# Mutating a minibinder against acyl carrier protein

The target is acyl carrier protein from Gammaproteobacteria.

Target sequence: MAHTKQEILDHINGVLVDLFEIEEEKLVPEAKLYDDLDIDSIDTIDLLIELKKFVGRDIDADAFIDARTIGEVADVIHKM

Starting binder: NEEDEEKISREELVSLFKNLVKFLREEAKDEEQERILEKFEKKPDKIIEFGKGKSKEEVVNILVRMLLQNEGFKDLAEEVKEFLKKFLEKQ

Co-folded model of the target and the binder:
Amino acid sequence: MAHTKQEILDHINGVLVDLFEIEEEKLVPEAKLYDDLDIDSIDTIDLLIELKKFVGRDIDADAFIDARTIGEVADVIHKM
Amino acid sequence: NEEDEEKISREELVSLFKNLVKFLREEAKDEEQERILEKFEKKPDKIIEFGKGKSKEEVVNILVRMLLQNEGFKDLAEEVKEFLKKFLEKQ
Repeated sequence: MAHTKQEILDHINGVLVDLFEIEEEKLVPEAKLYDDLDIDSIDTIDLLIELKKFVGRDIDADAFIDARTIGEVADVIHKM
Repeated sequence: NEEDEEKISREELVSLFKNLVKFLREEAKDEEQERILEKFEKKPDKIIEFGKGKSKEEVVNILVRMLLQNEGFKDLAEEVKEFLKKFLEKQ
């Protein structure tokens, strides 16, 4: 089953609240993972694993690492 | 099918993780680097899951990019790259 971009965004935001305790007010598509949300590259390993579970298959790690915002992460998943 | 996947084995992932943690522990200079290393040390199962289905070279390249994006490790960039390059040479 394909996911809409909004379904992907909702899941990403849920993971960010649950794993990183980020305030929901900060969770806009243009929020930068490192600069705005204080998620460093080691933390993104956890995010990648949870998103792989959601998608049900491996995510392109190079594209994921290049994604700097919540919206860009959603785009990587949506384009799969 | 000896060349089909070129995928890193679980044993290679464990070896990579152990050696990288040892290397970073020897190179850490301050509390910020120690804190980042402590986060990394606590993820052995996640590193194994992360690397499943990938080649050794893919895993190394991604780890280099992830570690060097941390501001605390930018001054170790060349040392980390060289360490991981040597790991690849042990094939």

None of these binders has been made or assayed, so every structure and every effect on binding is a prediction.

## Candidate 1: I47V and Q69K

Binder Ile47, in helix 3, becomes valine, and Gln69, in helix 4, becomes lysine. The starting design has no reliable docked position, so neither has contacts to report.

The pair is predicted to bind more tightly and becomes the current lead. Val47 only grazes target Ile45, while Lys69 lies against target Ile65 and hydrogen bonds to its backbone. Lysine looks like the bigger contributor, with a long stem for packing and a positive tip suited to an acidic target, but neither mutation is tried alone.

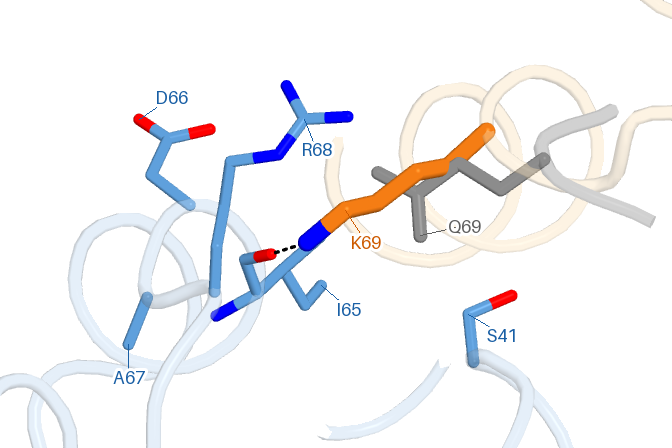
Q69K near target Ser41, Ile65 and Ala67, with the old side chain in gray, the new one in orange and target residues in blue. In every panel, a dashed line is a polar contact in that particular model; the text counts only contacts that most of the models share.

## Candidate 2: F50L and R65L

In the current lead, binder Phe50 (helix 3) rests on target Leu48. Binder Arg65 (helix 4) packs against target Asp62 and forms salt bridges with it and Asp66. Both become leucine.

This candidate is predicted to bind more weakly and is dropped. It has no dependable pose. Leucine cannot pair with the aspartates, which is a likely cause, though the smaller side chain at 50 may also matter.

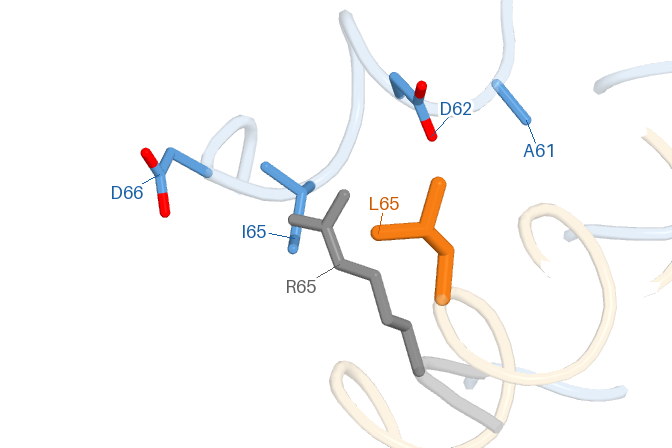
R65L beside target Ala61, Asp62, Ile65 and Asp66.

## Candidate 3: I62Q and R65E

Binder Ile62, in helix 4, sits on target Ala61 and Ile65 and becomes glutamine. Binder Arg65, the partner of target Asp62 and Asp66, becomes glutamate.

The result is a large predicted loss, so the current lead stays. No clear binding mode emerges. Glutamate would face like charges, and glutamine would bring a polar amide to a nonpolar patch; either could be responsible.

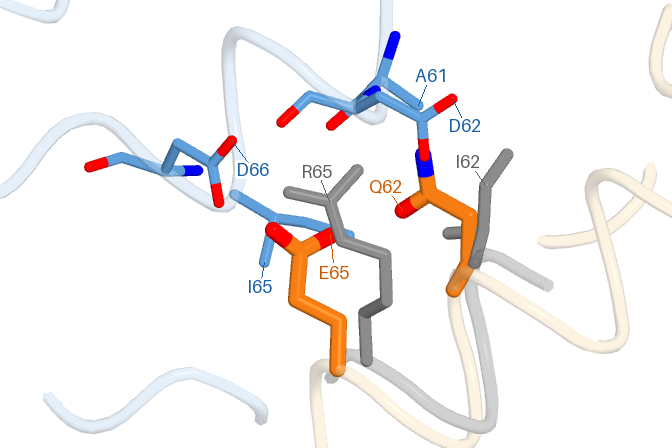
R65E and I62Q, laid onto the earlier design's pose, near target Ala61, Asp62, Ile65 and Asp66.

## Candidate 4: N61D and N70H

Binder Asn61, in helix 4, has no steady contact and becomes aspartate. Asn70, in the loop after that helix, leans on target Asp40 and becomes histidine.

The combination is computed to be unfavorable and is discarded. Its placement on the target is uncertain. Added negative charge may be repelled by the acidic surface, or the histidine ring may fit poorly beside target Asp40.

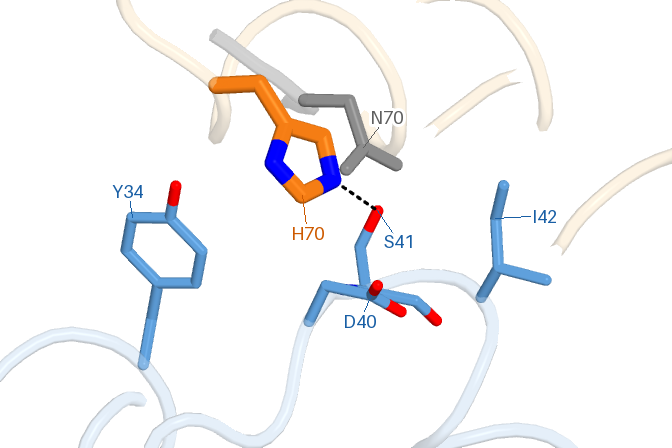
N70H near target Tyr34, Asp40, Ser41 and Ile42.

## Candidate 5: R65K and M66V

Binder Arg65, bridging target Asp62 and Asp66, becomes lysine. Its helix neighbor Met66, which packs on target Ser41, Ile45 and Ile65 and hydrogen bonds to Ser41 through its backbone, becomes valine.

This version is predicted to bind better and takes over as the current lead. Lys65 keeps the salt bridges and adds packing on target Ile65. Val66 retains methionine's contacts and also reaches target Ile42. Elsewhere, binder Lys43 leaves target Ile45, and binder Lys54 approaches the like charge of target Lys52. Preserved charge pairing plus a compact fit among the isoleucines plausibly outweighs those costs.

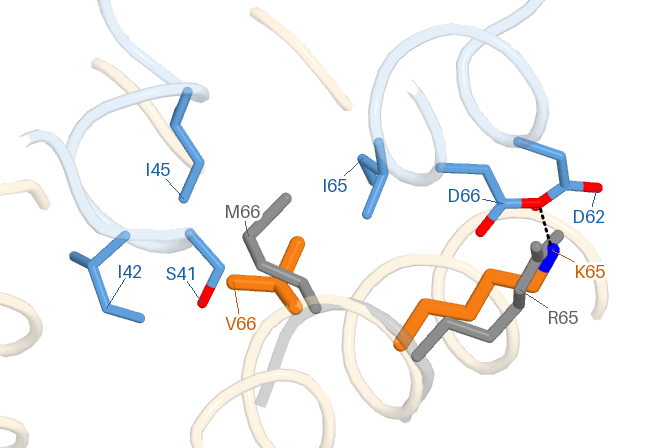
M66V and R65K among target Ser41, Ile42, Ile45, Asp62, Ile65 and Asp66.

## Candidate 6: V66A and L67R

Binder Val66, nestled among target Ser41, Ile42, Ile45 and Ile65, becomes alanine. Leu67, next along helix 4, just brushes target Ile42 and becomes arginine.

Binding is predicted to be much weaker, and neither mutation is kept. The binder no longer docks convincingly. Alanine probably leaves the hydrophobic site underfilled, and arginine may disrupt the packing around helix 4.

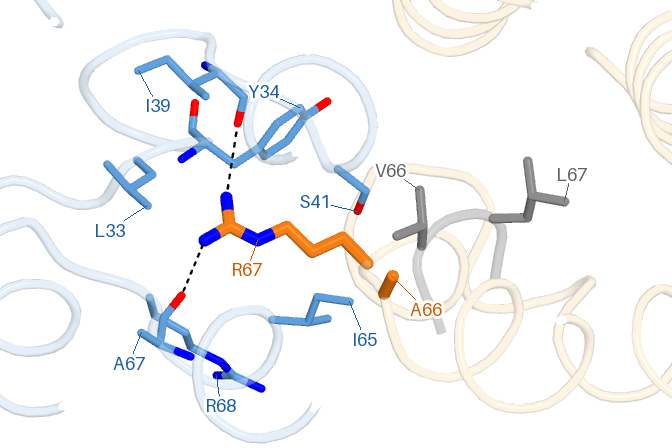
V66A and L67R near target Tyr34, Ile39, Ser41 and Ile65.

## Candidate 7: I62M and N70T

Binder Ile62, on target Ala61 and Ile65, becomes methionine. Binder Asn70, now in only light contact with target Asp40 and Ser41, becomes threonine.

These give a predicted loss and are set aside. Met62 covers the same residues as isoleucine, and Thr70 hydrogen bonds to target Ser41. Binder Lys69 loses its packing on that serine, while binder Lys54 moves away from target Lys52. With changes in both directions, the contacts do not clearly explain the result.

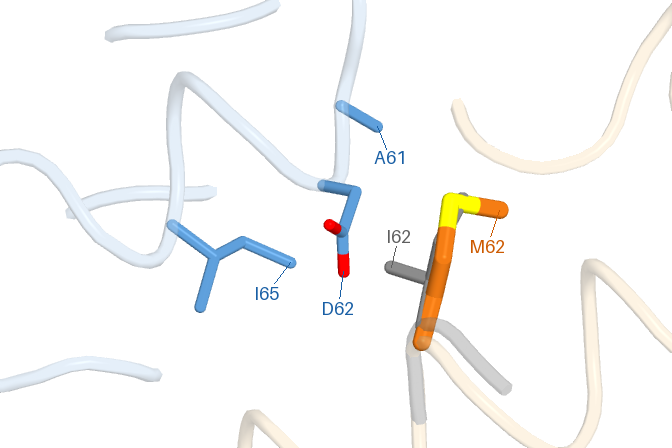
I62M next to target Ala61, Asp62 and Ile65.

## Candidate 8: E49D and K69Y

Binder Glu49, in helix 3, lies against target Ile49 and becomes aspartate. Binder Lys69 packs on target Ser41 and Ile65 and hydrogen bonds to the backbone of Ile65 and Ala67; it becomes tyrosine.

The candidate is predicted to bind far worse, leaving the current lead in place. No trustworthy pose remains. A rigid, neutral ring probably cannot replace an amino group reaching backbone carbonyls. Aspartate also offers less packing surface than glutamate and is less suited to helices.

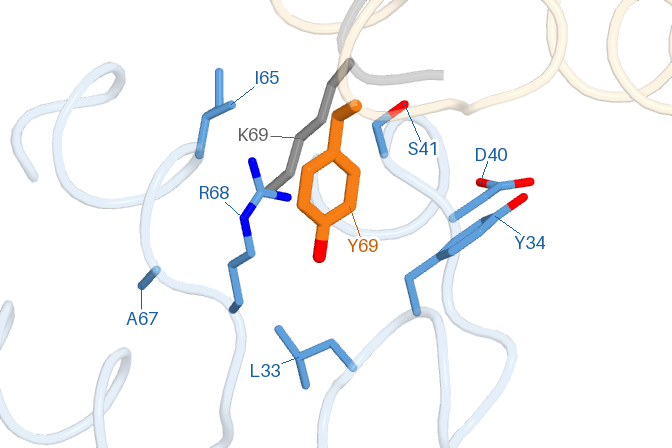
K69Y near target Ser41, Ile65, Ala67 and Arg68.

## Candidate 9: E6M and F50M

Binder Glu6, in a loop near the N-terminus, has no lasting target contact, and Phe50 at this stage only skims target Ile49. Both become methionine.

Together they are computed to be favorable, making this the current lead. Met6 makes no steady contact either, while Met50 lightly touches target Ile45, Leu48 and Ile49. A flexible chain may follow this nonpolar patch better than a ring, and losing a negative charge could help. The contacts are too faint to settle it.

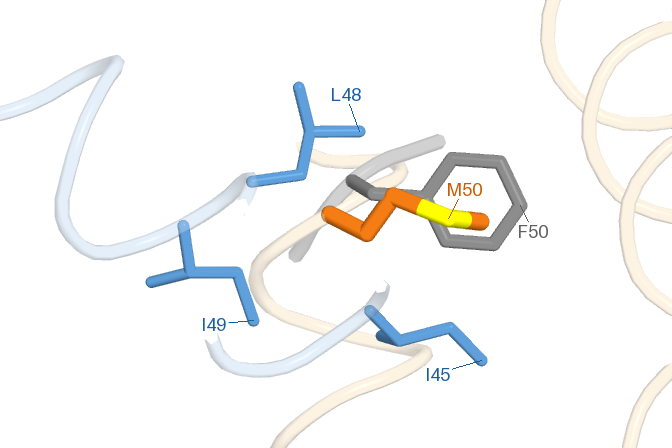
F50M facing target Ile45, Leu48 and Ile49.

## Candidate 10: E2P and I62L

Binder Glu2, in the N-terminal loop with no stable contact, becomes proline. Binder Ile62, now resting only on target Ala61, becomes leucine.

A predicted gain follows, and both mutations join the current lead. Pro2 has no steady contact, while Leu62 packs on target Ala61 and Asp62. Binder Lys46 gains packing on target Asp46, whereas binder Ile36 and Lys65 stop packing on target Ile42 and Asp62, respectively. Leucine's shape and preference for helices may suit this spot, though another negative charge has also gone.

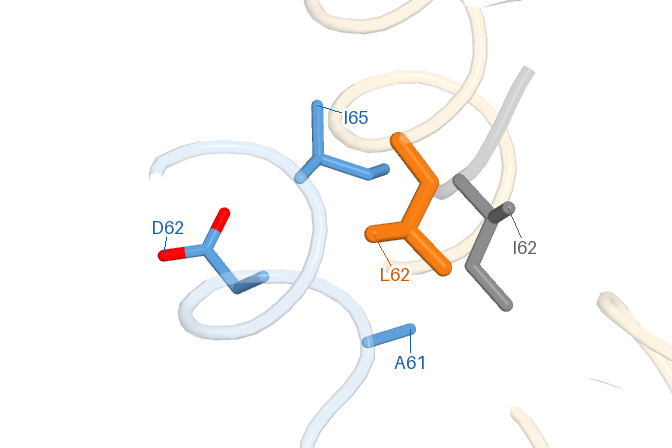
I62L beside target Ala61, Asp62 and Ile65.

## Candidate 11: K39Q and K46M

Binder Lys39, in helix 2, forms salt bridges with target Asp40 and Asp43 and packs on Ile42 and Asp43. Binder Lys46, in helix 3, pairs with target Asp46 and lies along it and Ile49. They become glutamine and methionine, respectively.

The predicted loss is large, and both lysines stay. The variant finds no well-defined position. Both replacements are fairly long but neutral, which suggests that charge matters at one or both sites.

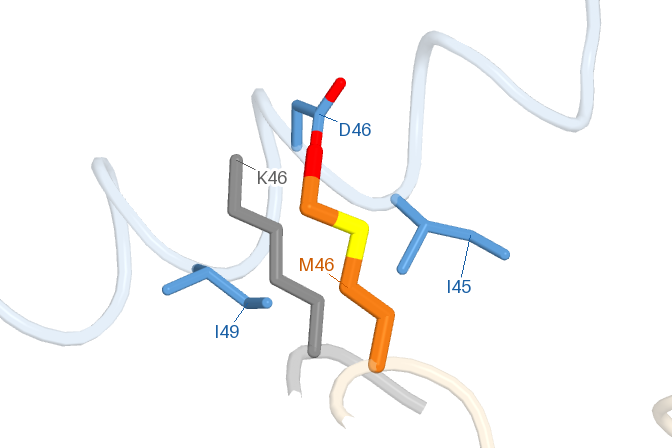
K46M near target Ile45, Asp46 and Ile49.

## Candidate 12: K39W and K65M

Binder Lys39, the partner of target Asp40 and Asp43, becomes tryptophan. Binder Lys65, which bridges target Asp62 and Asp66 and packs on Ile65 and Asp66, becomes methionine.

This pair is predicted to bind much more weakly and is not carried forward. Docking is again unreliable. Removing the positive partners of both aspartate clusters is the likely cause. Every candidate lacking a positive charge at binder position 65 has fared worse, although always with a second mutation present.

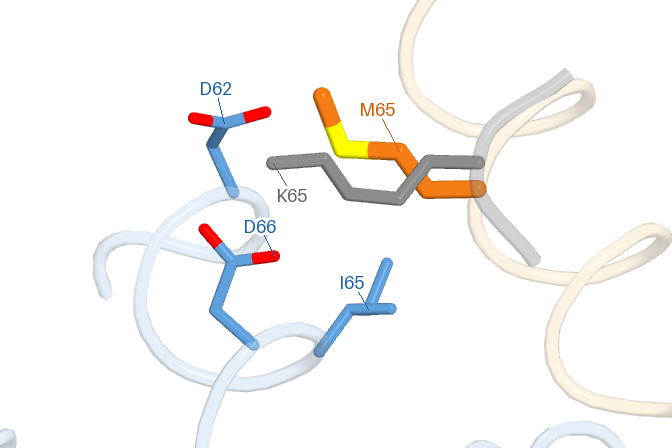
K65M, laid onto the earlier design's pose, near target Asp62, Ile65 and Asp66.

## Candidate 13: R35A and N61H

Binder Arg35 (helix 2) becomes alanine, and Asn61 (helix 4) becomes histidine. Neither has a persistent contact with the target.

The new sequence is predicted to bind more tightly and becomes the current lead. Ala35 still has no steady contact, but His61 hydrogen bonds to target Asp62, while binder Val66 loses its packing on target Ile65. The new hydrogen bond is a plausible source of the gain, and a donor here makes more chemical sense than the aspartate in candidate 4. An indirect effect of Ala35 remains possible.

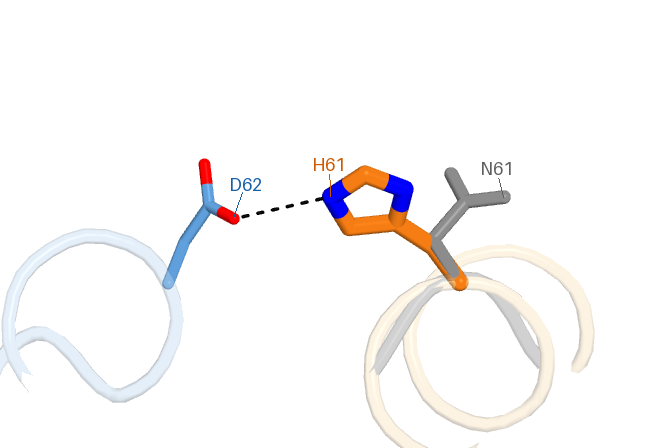
N61H with target Asp62.

## Candidate 14: K46R and N70F

Binder Lys46, paired with target Asp46 and packed on Ile49, becomes arginine. Binder Asn70, which now hydrogen bonds to target Asp40, becomes phenylalanine.

The mutations are computed to be strongly unfavorable and are dropped. Arg46 keeps the salt bridge and packs on target Ile45, Asp46 and Ile49. Phe70 lies on target Asp40 and Ile42 but cannot supply the hydrogen bond. Binder Met50, Lys65 and Val66 gain packing, yet Lys39 stops packing on target Asp43 and Lys69 loses its hydrogen bonds to the target backbone. Extra packing apparently cannot make up for the lost polar contacts.

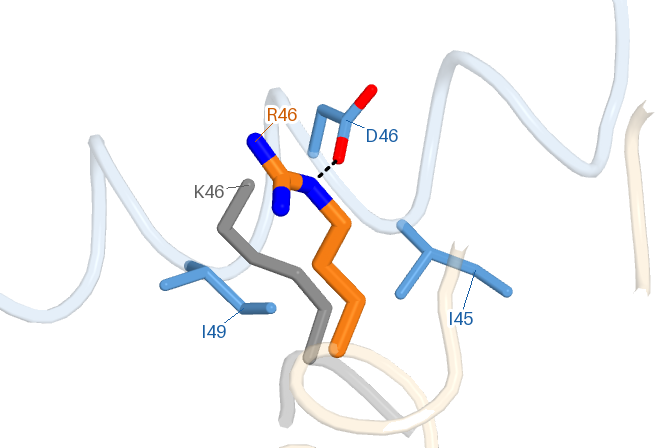
K46R alongside target Ile45, Asp46 and Ile49.

## Candidate 15: K46R and G72A

Binder Lys46, on target Asp46 and Ile49, again becomes arginine. This time Gly72, a binder loop residue without steady contacts, becomes alanine.

This one is predicted to bind worse, so the current lead is unchanged. Arg46 holds the salt bridge and packs on both residues, and Ala72 makes no regular contact. Binder Val66 trades target Ile45 for Ile42 and Ile65, Met50 leaves target Leu48, and Asn70 loses its hydrogen bond to target Asp40. The bulkier arginine may nudge the interface, or alanine may strain the loop that carries Asn70.

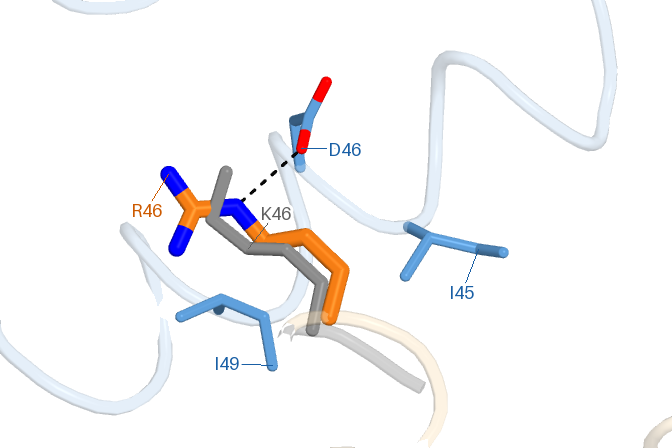
K46R near target Ile45, Asp46 and Ile49.

## Candidate 16: N70F and E82N

Binder Asn70, hydrogen bonded to target Asp40, becomes phenylalanine. Glu82, in binder helix 5 with no consistent contact, becomes asparagine.

The outcome is a large predicted loss, and neither is retained. The binder shifts, and neither new residue holds a contact. Binder Lys39, Lys43 and Met50 lose their packing on target Asp43, Asp46 and Leu48, respectively. Both Phe70 candidates do much worse, which points to the ring as a poor substitute for asparagine, though it is never tested alone.

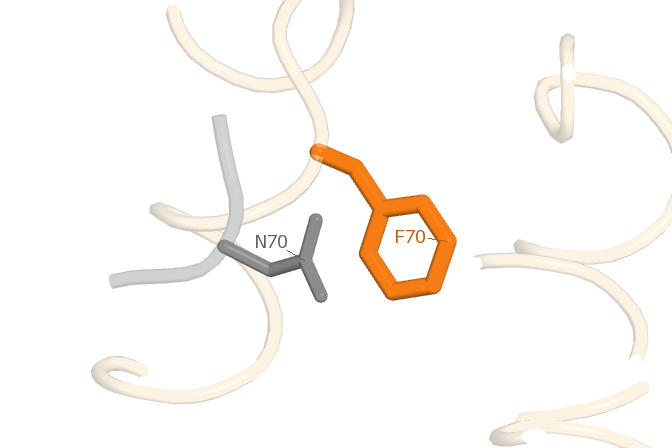
N70F, with the old binder laid onto the new pose and no target residue close enough to draw.

## What the target wants from a binder

The best design is candidate 13, carrying E2P, E6M, R35A, I47V, F50M, N61H, I62L, R65K, M66V and Q69K. It is predicted to bind far better than the start, with a confidently modelled interface.

Its sequence: NPEDEMKISREELVSLFKNLVKFLREEAKDEEQEAILEKFEKKPDKVIEMGKGKSKEEVVHLLVKVLLKNEGFKDLAEEVKEFLKKFLEKQ

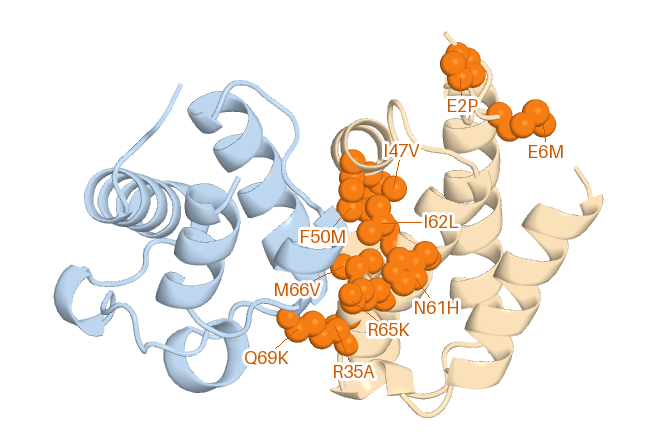
The whole final complex, with the target in pale blue, the binder in pale orange and the side chains that differ from the start as orange spheres.

The predictions favor lysines facing the target's aspartates. Binder Lys39 pairs with target Asp40 and Asp43, binder Lys43 and Lys46 with target Asp46, and binder Lys65 with target Asp62 and Asp66. Their stems also cover neighboring isoleucines. Binder Glu49 supplies the opposite charge for target Lys52.

Between the charges, the models favor hydrophobic side chains, mostly of moderate size. Binder Val66 sits on target Ser41 and Ile45, Met50 on target Leu48, Leu62 on target Ala61 and Asp62, and Phe40 on target Ile42. Hydrogen bond donors complete the interface: binder His61 to target Asp62, Asn70 to target Asp40, and Lys69 to the backbone of target Ile65 and Ala67.

The predictions argue against removing the positive charge at binder positions 39, 46 or 65, placing aromatic rings at 69 or 70, shrinking 66 to alanine, or making 62 polar. Even arginine at 46 appears only in weaker candidates. Because the mutations all come in pairs, each of these preferences is an inference.